# A minibinder against an archaeal phosphoserine phosphatase

Target sequence, possibly a single domain of the enzyme: MKIPKFVTISFDVDKTLFRQPALTQAARGLGIGKKWDAIDQMYHRKRITLRQALLQQFQLLVGMKLLDILAEVSRVPMMRNIREAVDKLLGLGLSVILCTDNPDFLCQYLVEQFGFRGFVSSKVAVKNGLIIDDIEPLPDKRLGIRKYCAWMSIPLSKTVHVGDGLNDVPVFRVVGYSIALNASLEKARRAASHQMETDDLLDVYRHIQSEMSSASASFSP

Starting binder, 65 residues: MSELDRLIRERVRELRRLAREQGLDFQEVVAPILKRFGFAPDDSNAARFLAALNEAIARLRRRAR

The predicted pose of the binder on its target:
Amino acid sequence: MKIPKFVTISFDVDKTLFRQPALTQAARGLGIGKKWDAIDQMYHRKRITLRQALLQQFQLLVGMKLLDILAEVSRVPMMRNIREAVDKLLGLGLSVILCTDNPDFLCQYLVEQFGFRGFVSSKVAVKNGLIIDDIEPLPDKRLGIRKYCAWMSIPLSKTVHVGDGLNDVPVFRVVGYSIALNASLEKARRAASHQMETDDLLDVYRHIQSEMSSASASFSP
Amino acid sequence: MSELDRLIRERVRELRRLAREQGLDFQEVVAPILKRFGFAPDDSNAARFLAALNEAIARLRRRAR
């Protein structure tokens, strides 16, 4: 029987592909870092919801040139070997997607840079190269991955999610397999199937290949 | 799950079945379709996405002849 163990792998963006939160760092480079950080603090102190925090932060970008934001994003340190890891994961027959509360324009940048083949994200509209005030946050990544899997006719039991933070824990609990990648919070580490510390995304590929090969090897003639 | 969501799921399932029958890699079959939607089809373009899936299914059925 040639039923693959996994058919989709989903990556968070911040502290999973970028070594630091990408738009937080970009906001600092654009001179709006203090306002951006103040919104994060209100969220962490439970003064506002995640939806409100995302909306307020993305509204700080309205009127800015997309290219200026992406220039700052391009300076944020990234994991090693992302393009090669994505290519090799695709070579295993996996759908390789992003699942993030970051904006769709950041996901498009990552698609262009690294060859991801899908994403679920917040939506922040761009018109004539400028960010405009047409914003739909995605505060619950679990709902995004459920919608993707429903449309793509993929069971959550055959879906992998890779992430590091508290907002990944609800996703970890509904997918069939998960990797807490460079996660500092014990709650995130305990909620995942596997824990990994690395600066090289090929280590994720090797782990997934090994997990899939073990299932295939037990069925080999 | 909406009626349109159900139809999309069914068409993806059919496209996957047709690709398997013809020895094609489903990810390579579906990638051009997804690319037309920026790799992020959603509720705002669901009818267009369904139509694109139907076009691909028809193409694979003709190819099998």
């Amino acid at each position: 029987m040639k039923i693959p163990k996994f058919v989709t792998i989903s990556f968070d963006v911040d502290k999973t592909l970028f070594r630091q939160p990408a738009l937080t760092q970009a906001a600092r480079g654009l001179g709006i870092g203090k306002k951006w950080d103040a919104i994060d603090q209100m969220y962490h102190r439970k003064r506002i919801t995640l939806r409100q925090a995302l909306l307020q932060q993305f509204q700080l970008l309205v009127g800015m040139k997309l290219l200026d934001i992406l220039a700052e994003v391009s300076r944020v340190p990234m994991m090693r070997n992302i393009r090669e890891a994505v290519d090799k994961l695709l070579g295993l027959g996996l759908s390789v997607i992003l699942c993030t509360d970051n904006p769709d324009f950041l996901c498009q940048y990552l698609v262009e840079q690294f060859g991801f083949r899908g994403f679920v994200s917040s939506k922040v509209a761009v018109k004539n190269g400028l960010i405009i005030d047409d914003i739909e946050p995605l505060p619950d990544k679990r709902l995004g991955i459920r919608k993707y899997c429903a449309w793509m006719s993929i069971p959550l039991s055959k879906t992998v999610h890779v992430g590091d933070g508290l907002n990944d824990v609800p996703v970890f609990r509904v997918v069939g397999y998960s990797i807490a990648l460079n996660a500092s919070l014990e709650k995130a580490r305990r909620a995942a199937s596997h824990q990994m510390e690395t600066d090289d995304l090929l280590d994720v590929y090797r782990h997934i290949q090994s997990e899939m090969s073990s299932a295939s090897a037990s069925f080999s003639p | 799950m909406s009626e349109l969501d159900r139809l999309i799921r069914e068409r993806v399932r059919e496209l996957r079945r047709l690709a398997r029958e013809q020895g094609l890699d489903f990810q390579e079959v579906v990638a051009p379709i997804l690319k037309r939607f920026g790799f992020a089809p959603d509720d705002s373009n669901a009818a267009r996405f369904l139509a694109a899936l139907n076009e691909a299914i028809a193409r694979l059925r003709r190819r099998a002849r």

The site includes a target helix carrying K147, Y148, W151 and M152, and a neighbouring loop running from R117 to K123. In the starting design, binder helix 1 lies along W151 and M152, helix 2 reaches R117, the following loop pairs its backbone with F119, and helix 3 returns to W151. Throughout, residues numbered up to 65 are the binder's, and higher numbers are the target's.

Structures and outcomes alike come from computation, not from an assay. Each step mutates the running best, initially the starting design, and is compared with it.

## The binder loop and its flanking helices

Step 1 is F39N, and predicted binding is weaker. In the binder loop, F39 rests against target V111 and R117. Asparagine keeps the backbone hydrogen bond with F119 but contacts Y148 instead, and binder D5 loses its salt bridge to K147. Since the backbone pairing survives, the likely cost is putting a small polar amide where a hydrophobic side chain fits. The mutation is dropped.

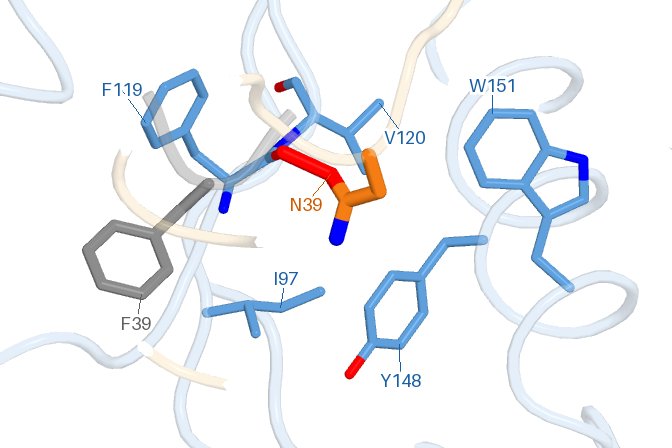
F39N near target F119, V120, Y148 and W151, with the old side chain overlaid in gray, the new one in orange and target residues in blue. Only one of the repeated predictions is pictured each time, with dashes for its possible hydrogen bonds; the discussion ignores those that don't recur across predictions.

Step 2, A52G, has a negative predicted effect. Neither residue at this helix 3 position makes steady contact with the target. Elsewhere, binder D43 loses its salt bridge to K147, while the backbone of R36 gains a hydrogen bond to Q108. Glycine favors helices less than alanine does, so the harm may come indirectly from a looser helix. A52 stays.

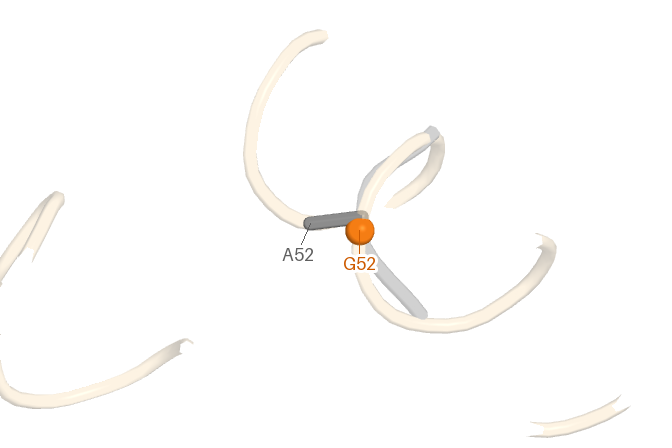
A52G, with no target residue close enough to be drawn.

Step 3 combines F26E+D43W, and predicted binding is much weaker. F26, in helix 2, lies against target M152, whereas glutamate finds no steady partner. In helix 3, tryptophan trades the D43 salt bridge with K147 for packing against W151. A new hydrogen bond from binder S44 to E136 does not compensate. Either the lost hydrophobic contact or the lost charge pair could be responsible, and both mutations are discarded.

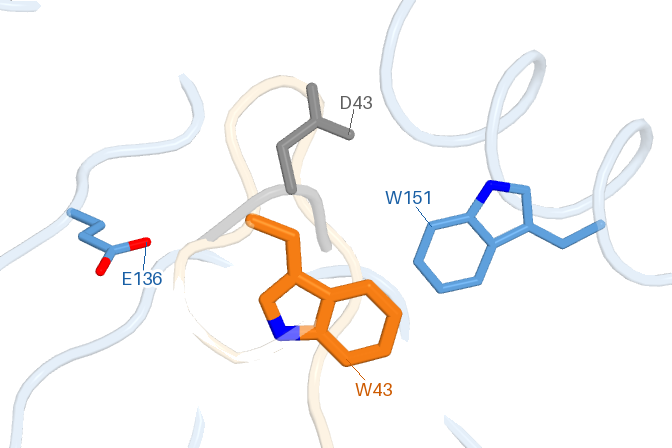
D43W beside target E136 and W151.

## Helix 1 along target K147 to S153

Step 4, R9P+P41K, is predicted to be harmful. R9 packs against target A150 and S153, which proline only grazes. In the loop, lysine replaces the P41 contact on W151 with one on L143 and a backbone hydrogen bond to K147, while binder A31 slips off R117. A proline inside helix 1 may distort it, and removing one from the loop may cost rigidity; this step cannot separate the two. Neither is kept.

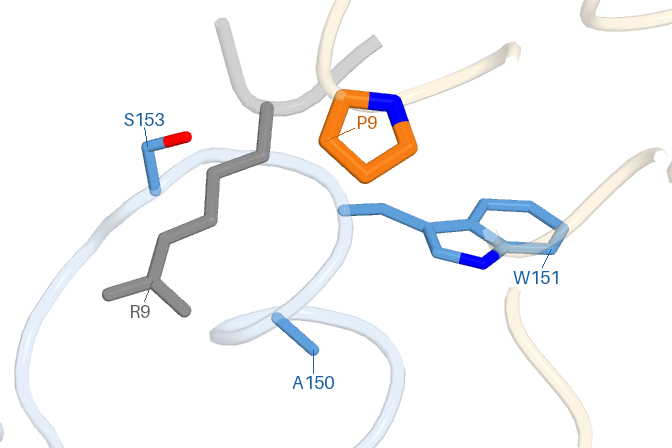
R9P next to target A150, W151 and S153.

In step 5, D5E+R16M, the predicted effect is strongly negative. Glutamate preserves the salt bridge to target K147 and the packing against W151, but not the hydrogen bond that D5 makes to W151. Methionine cannot donate the hydrogen bond that R16 gives to the M152 backbone, and hardly reaches that residue. Helix 1 thus loses a polar anchor toward each end, and either loss may matter. The pair is dropped.

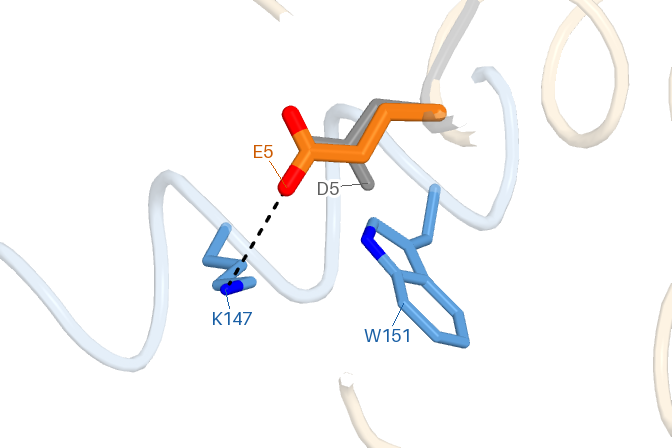
D5E with target K147 and W151.

Step 6 makes R16P alone, and predicted binding is far weaker. The variant has no reliably modelled pose, so its contacts cannot be read. Proline cannot reproduce the R16 hydrogen bond to target M152 and tends to break helices, both plausible causes. The starting design remains the running best.

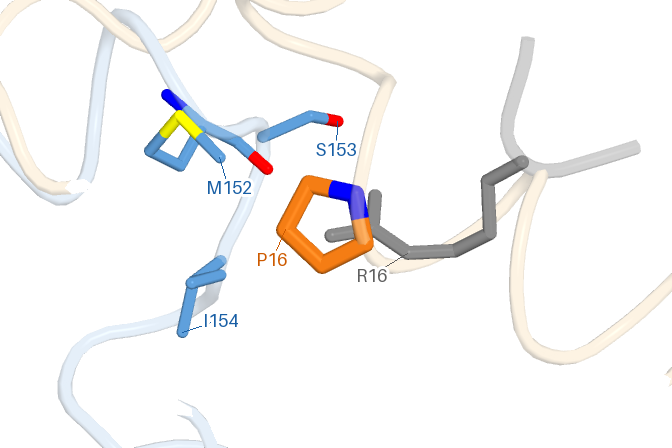
R16P laid onto the earlier design's pose, near target M152, S153 and I154.

## The binder loop and helix 2 along target R117 to K123

Step 7, A40M, is predicted to be helpful. In the loop, alanine touches target F119, while the longer methionine reaches E136. Binder P41 gains contact with L143, and R9 gains a hydrogen bond to the A150 backbone. In this design F39 also sits among V120, K147, Y148 and W151, so the benefit may reflect a reseated loop as well as the methionine's own contact. The A40M variant becomes the running best.

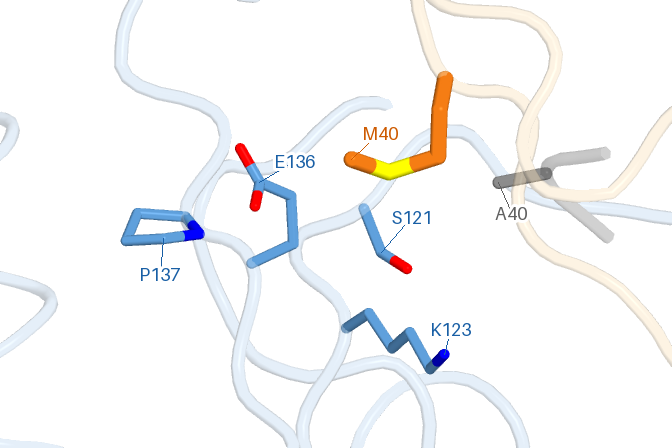
A40M among target S121, K123, E136 and P137.

With F39L+F49G in step 8, predicted binding is much weaker. Leucine retains the backbone bond to target F119 and contact with Y148 and W151, but gives up V120 and K147. Glycine removes the helix 3 ring that lies against W151. The contacts that R9, M40 and P41 gain in step 7 also disappear. Thinner hydrophobic packing is a reasonable explanation, though leucine cannot be judged apart from glycine. Both are discarded.

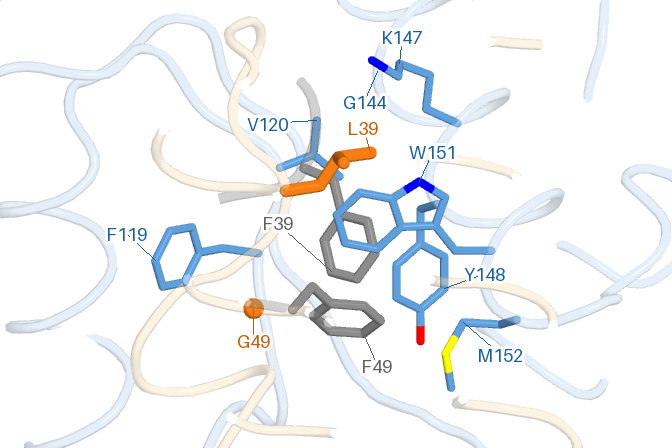
F39L+F49G with target F119, V120, K147, Y148, W151 and M152.

Step 9 is Q27E, and its predicted effect is negative. This helix 2 position is peripheral in the running best: glutamine brushes target S95, and glutamate brushes S95 and R117 without forming a salt bridge. Binder R9 loses its hydrogen bond to A150, but the local contacts do not explain the result. Q27 stays.

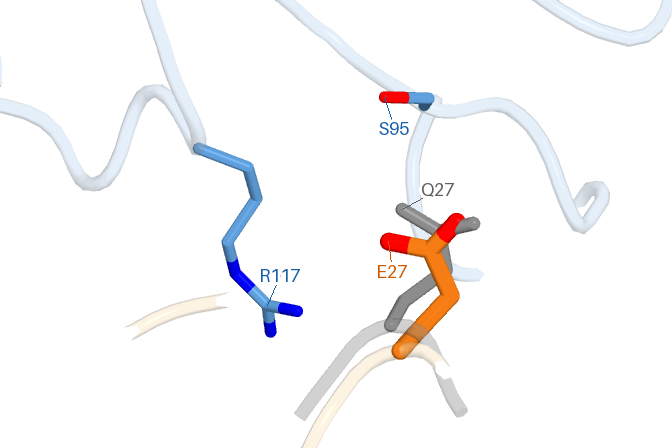
Q27E near target S95 and R117.

Step 10, A31E+K35P, is predicted to be very harmful. Glutamate forms a salt bridge with target R117, which alanine scarcely reaches. Proline keeps the K35 contact with V111 but loses that with R117, also removing a close approach of like charges. However, binder E28 loses its own bridge to R117, and F39 withdraws from V120 and K147. One charge pair merely replaces another, while proline may distort helix 2 just before the loop. Neither mutation is kept.

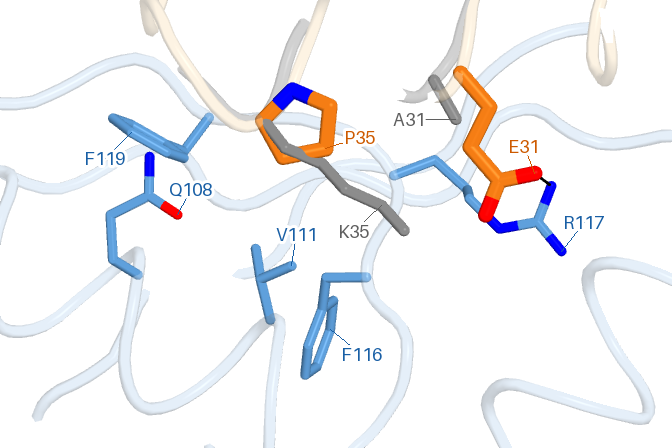
A31E+K35P facing target Q108, V111, R117 and F119.

Step 11, A31S, is predicted to be harmless, with no clear gain either. Serine, like alanine, only skims target R117, and although binder F39 loses contact with K147, the outcome is about the same. Either small side chain seems acceptable here. The running best still carries only A40M.

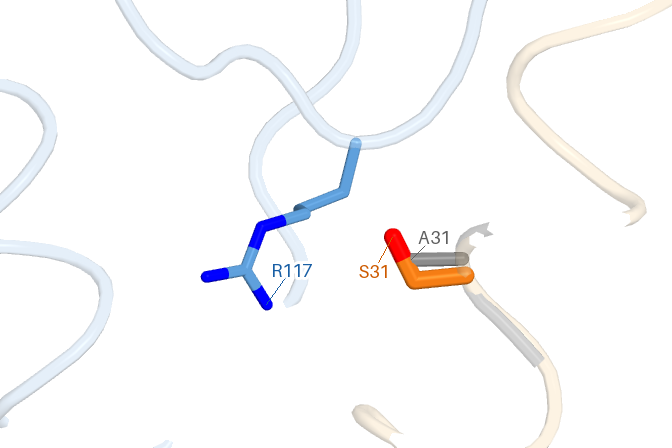
A31S beside target R117.

## Around the binder loop, from target F119 to W151

Step 12 pairs R9K+M40T, and predicted binding is weaker. R9 hydrogen-bonds to target S153 and the A150 backbone and lies against A150 and W151; lysine keeps the charge but makes only glancing contact. Threonine touches K123 in place of E136. Binder F39 gains a backbone bond to S121, but the D5 salt bridge and the P41 contact with L143 are lost. Arginine's branched hydrogen-bonding group or methionine's reach may be what is missed. The pair is dropped.

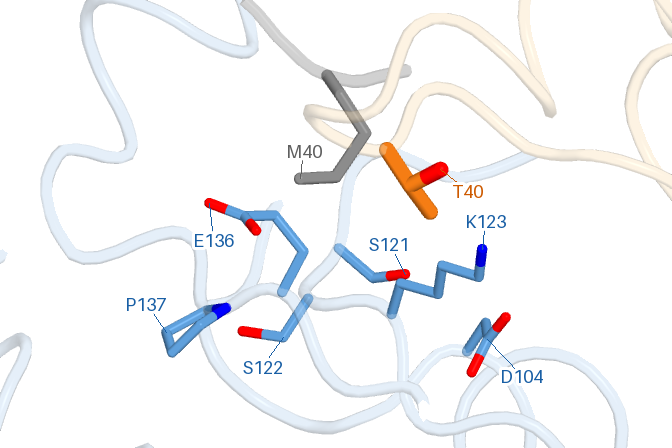
M40T among target D104, S121, S122, K123 and E136.

For step 13, R36H+P41M, the predicted effect is negative. R36, late in helix 2, is only marginally in contact, while the histidine's backbone bonds to target Q108. Methionine shifts the packing of position 41 from L138 and L143 to L143 and K147. Binder D42 gains a salt bridge to K123, but D5 loses its packing against W151, R9 its bond to A150, and M40 its contact with E136. As in step 4, losing proline may loosen the loop, though neither step isolates that change. Both mutations are discarded.

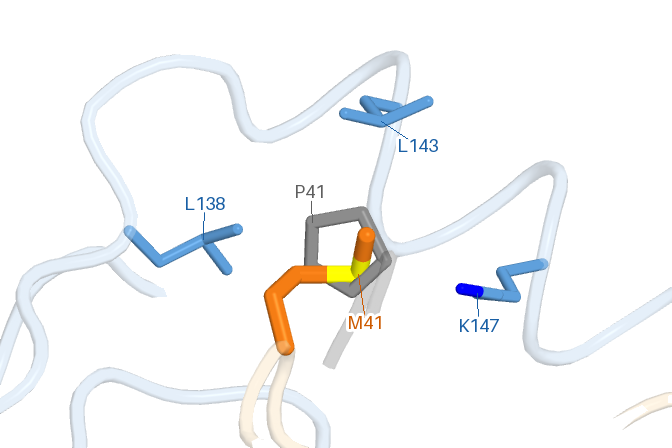
P41M with target L138, L143 and K147.

Step 14 makes N45W+F49M in helix 3, and predicted binding is far weaker. N45 lightly touches target W151, whereas tryptophan lies against K123. Methionine still contacts W151, but without the aromatic face of F49. Binder P41 leaves L143, and D43 loses its salt bridge to K147. Extra bulk beside the loop or a poorer fit to W151 could account for the decline. The running best is unchanged.

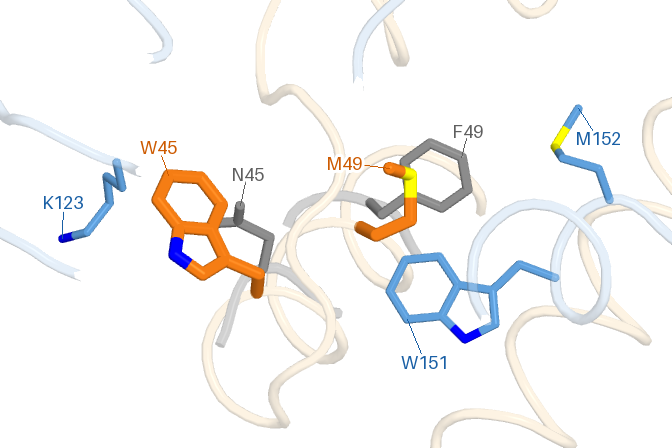
N45W+F49M near target K123, W151 and M152.

Step 15 combines A31S+F39I, and predicted binding is stronger. Isoleucine keeps the contacts with target V120, K147, Y148 and W151, and its backbone now pairs with S121 as well as F119. S31 settles against R117, binder L34 gains Y148, and M40 gains D104 and K123, although the D5 salt bridge and the packing of R9 on A150 and W151 are lost. Because A31S alone is neutral in step 11, F39I probably drives the gain, possibly with help from serine. Its branching near the backbone favors an extended conformation, which may suit the pairing. Both mutations join A40M in the running best.

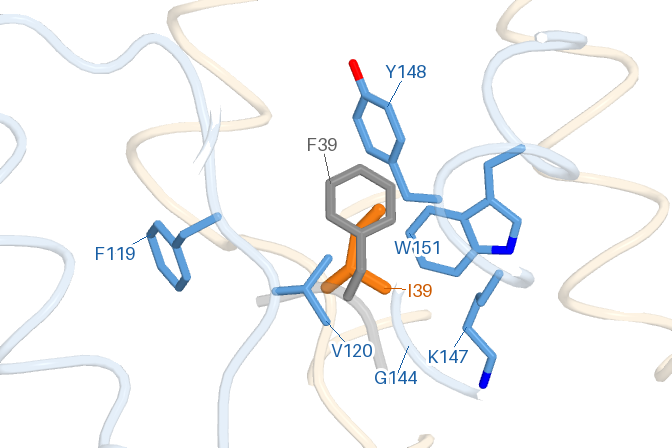
F39I among target F119, V120, G144, K147, Y148 and W151.

Step 16, F37Y+A47R, has a positive predicted effect. At the end of helix 2, tyrosine grazes target F119 just as phenylalanine does, and position 47 in helix 3 has no steady target contact before or after. The contacts do not explain the gain, and neither mutation can be credited alone. Both are carried forward.

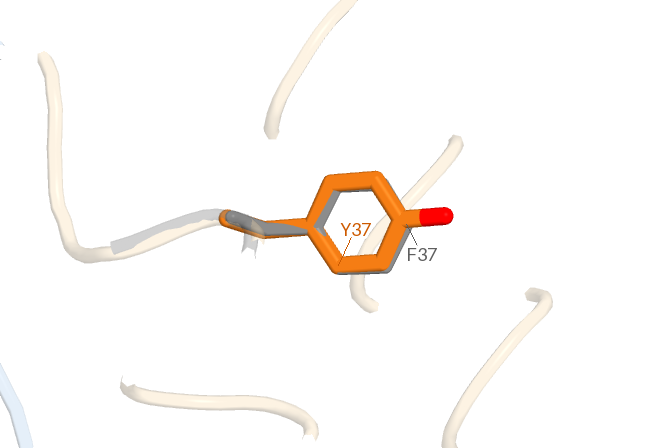
F37Y, with no target residue near enough to be shown.

## The whole interface

The overall best design carries A31S+F37Y+I39 in place of F39, together with A40M+A47R. Its interface is confidently modelled, and its predicted binding is much stronger than that of the starting design.

Final binder sequence: MSELDRLIRERVRELRRLAREQGLDFQEVVSPILKRYGIMPDDSNARRFLAALNEAIARLRRRAR

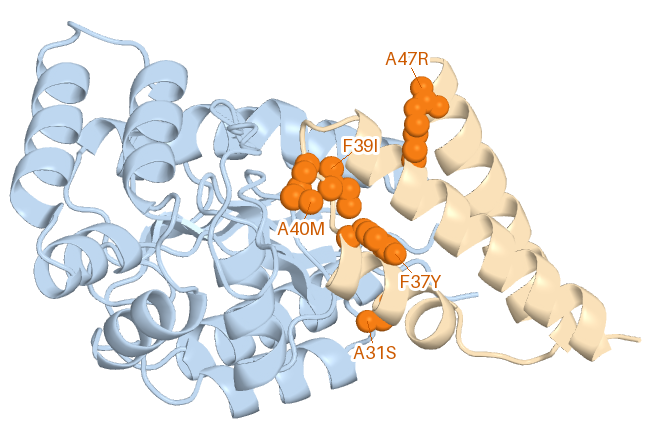
The final complex, with the target in pale blue, the binder in pale orange and side chains that differ from the start as orange spheres.

The predictions favor a binder loop whose backbone pairs with target F119 and S121. Position 39 suits a hydrophobic side chain, with isoleucine faring best, set among V120, K147, Y148 and W151. Position 40 suits a long, flexible methionine, which ends up against D104, S122 and K123. Nonpolar residues cover the target helix: I8, A46 and aromatic F49 on W151, and V12, F26, V30 and L34 on M152.

Around this core, the favored design keeps hydrogen bonds from binder D5 to W151, R9 to S153, R16 to the M152 backbone and Q27 to S95. Acidic E28 and D42 pair with target R117 and K123, position 31 stays small, and position 41 stays proline.

The predictions disfavor variants that put proline or glycine into the helices, place polar residues at 26 or 39, or strip helix 1 of its hydrogen bonds, though much of this evidence comes from paired mutations. A new salt bridge or a larger side chain is no guarantee of stronger predicted binding when established contacts are lost along with it.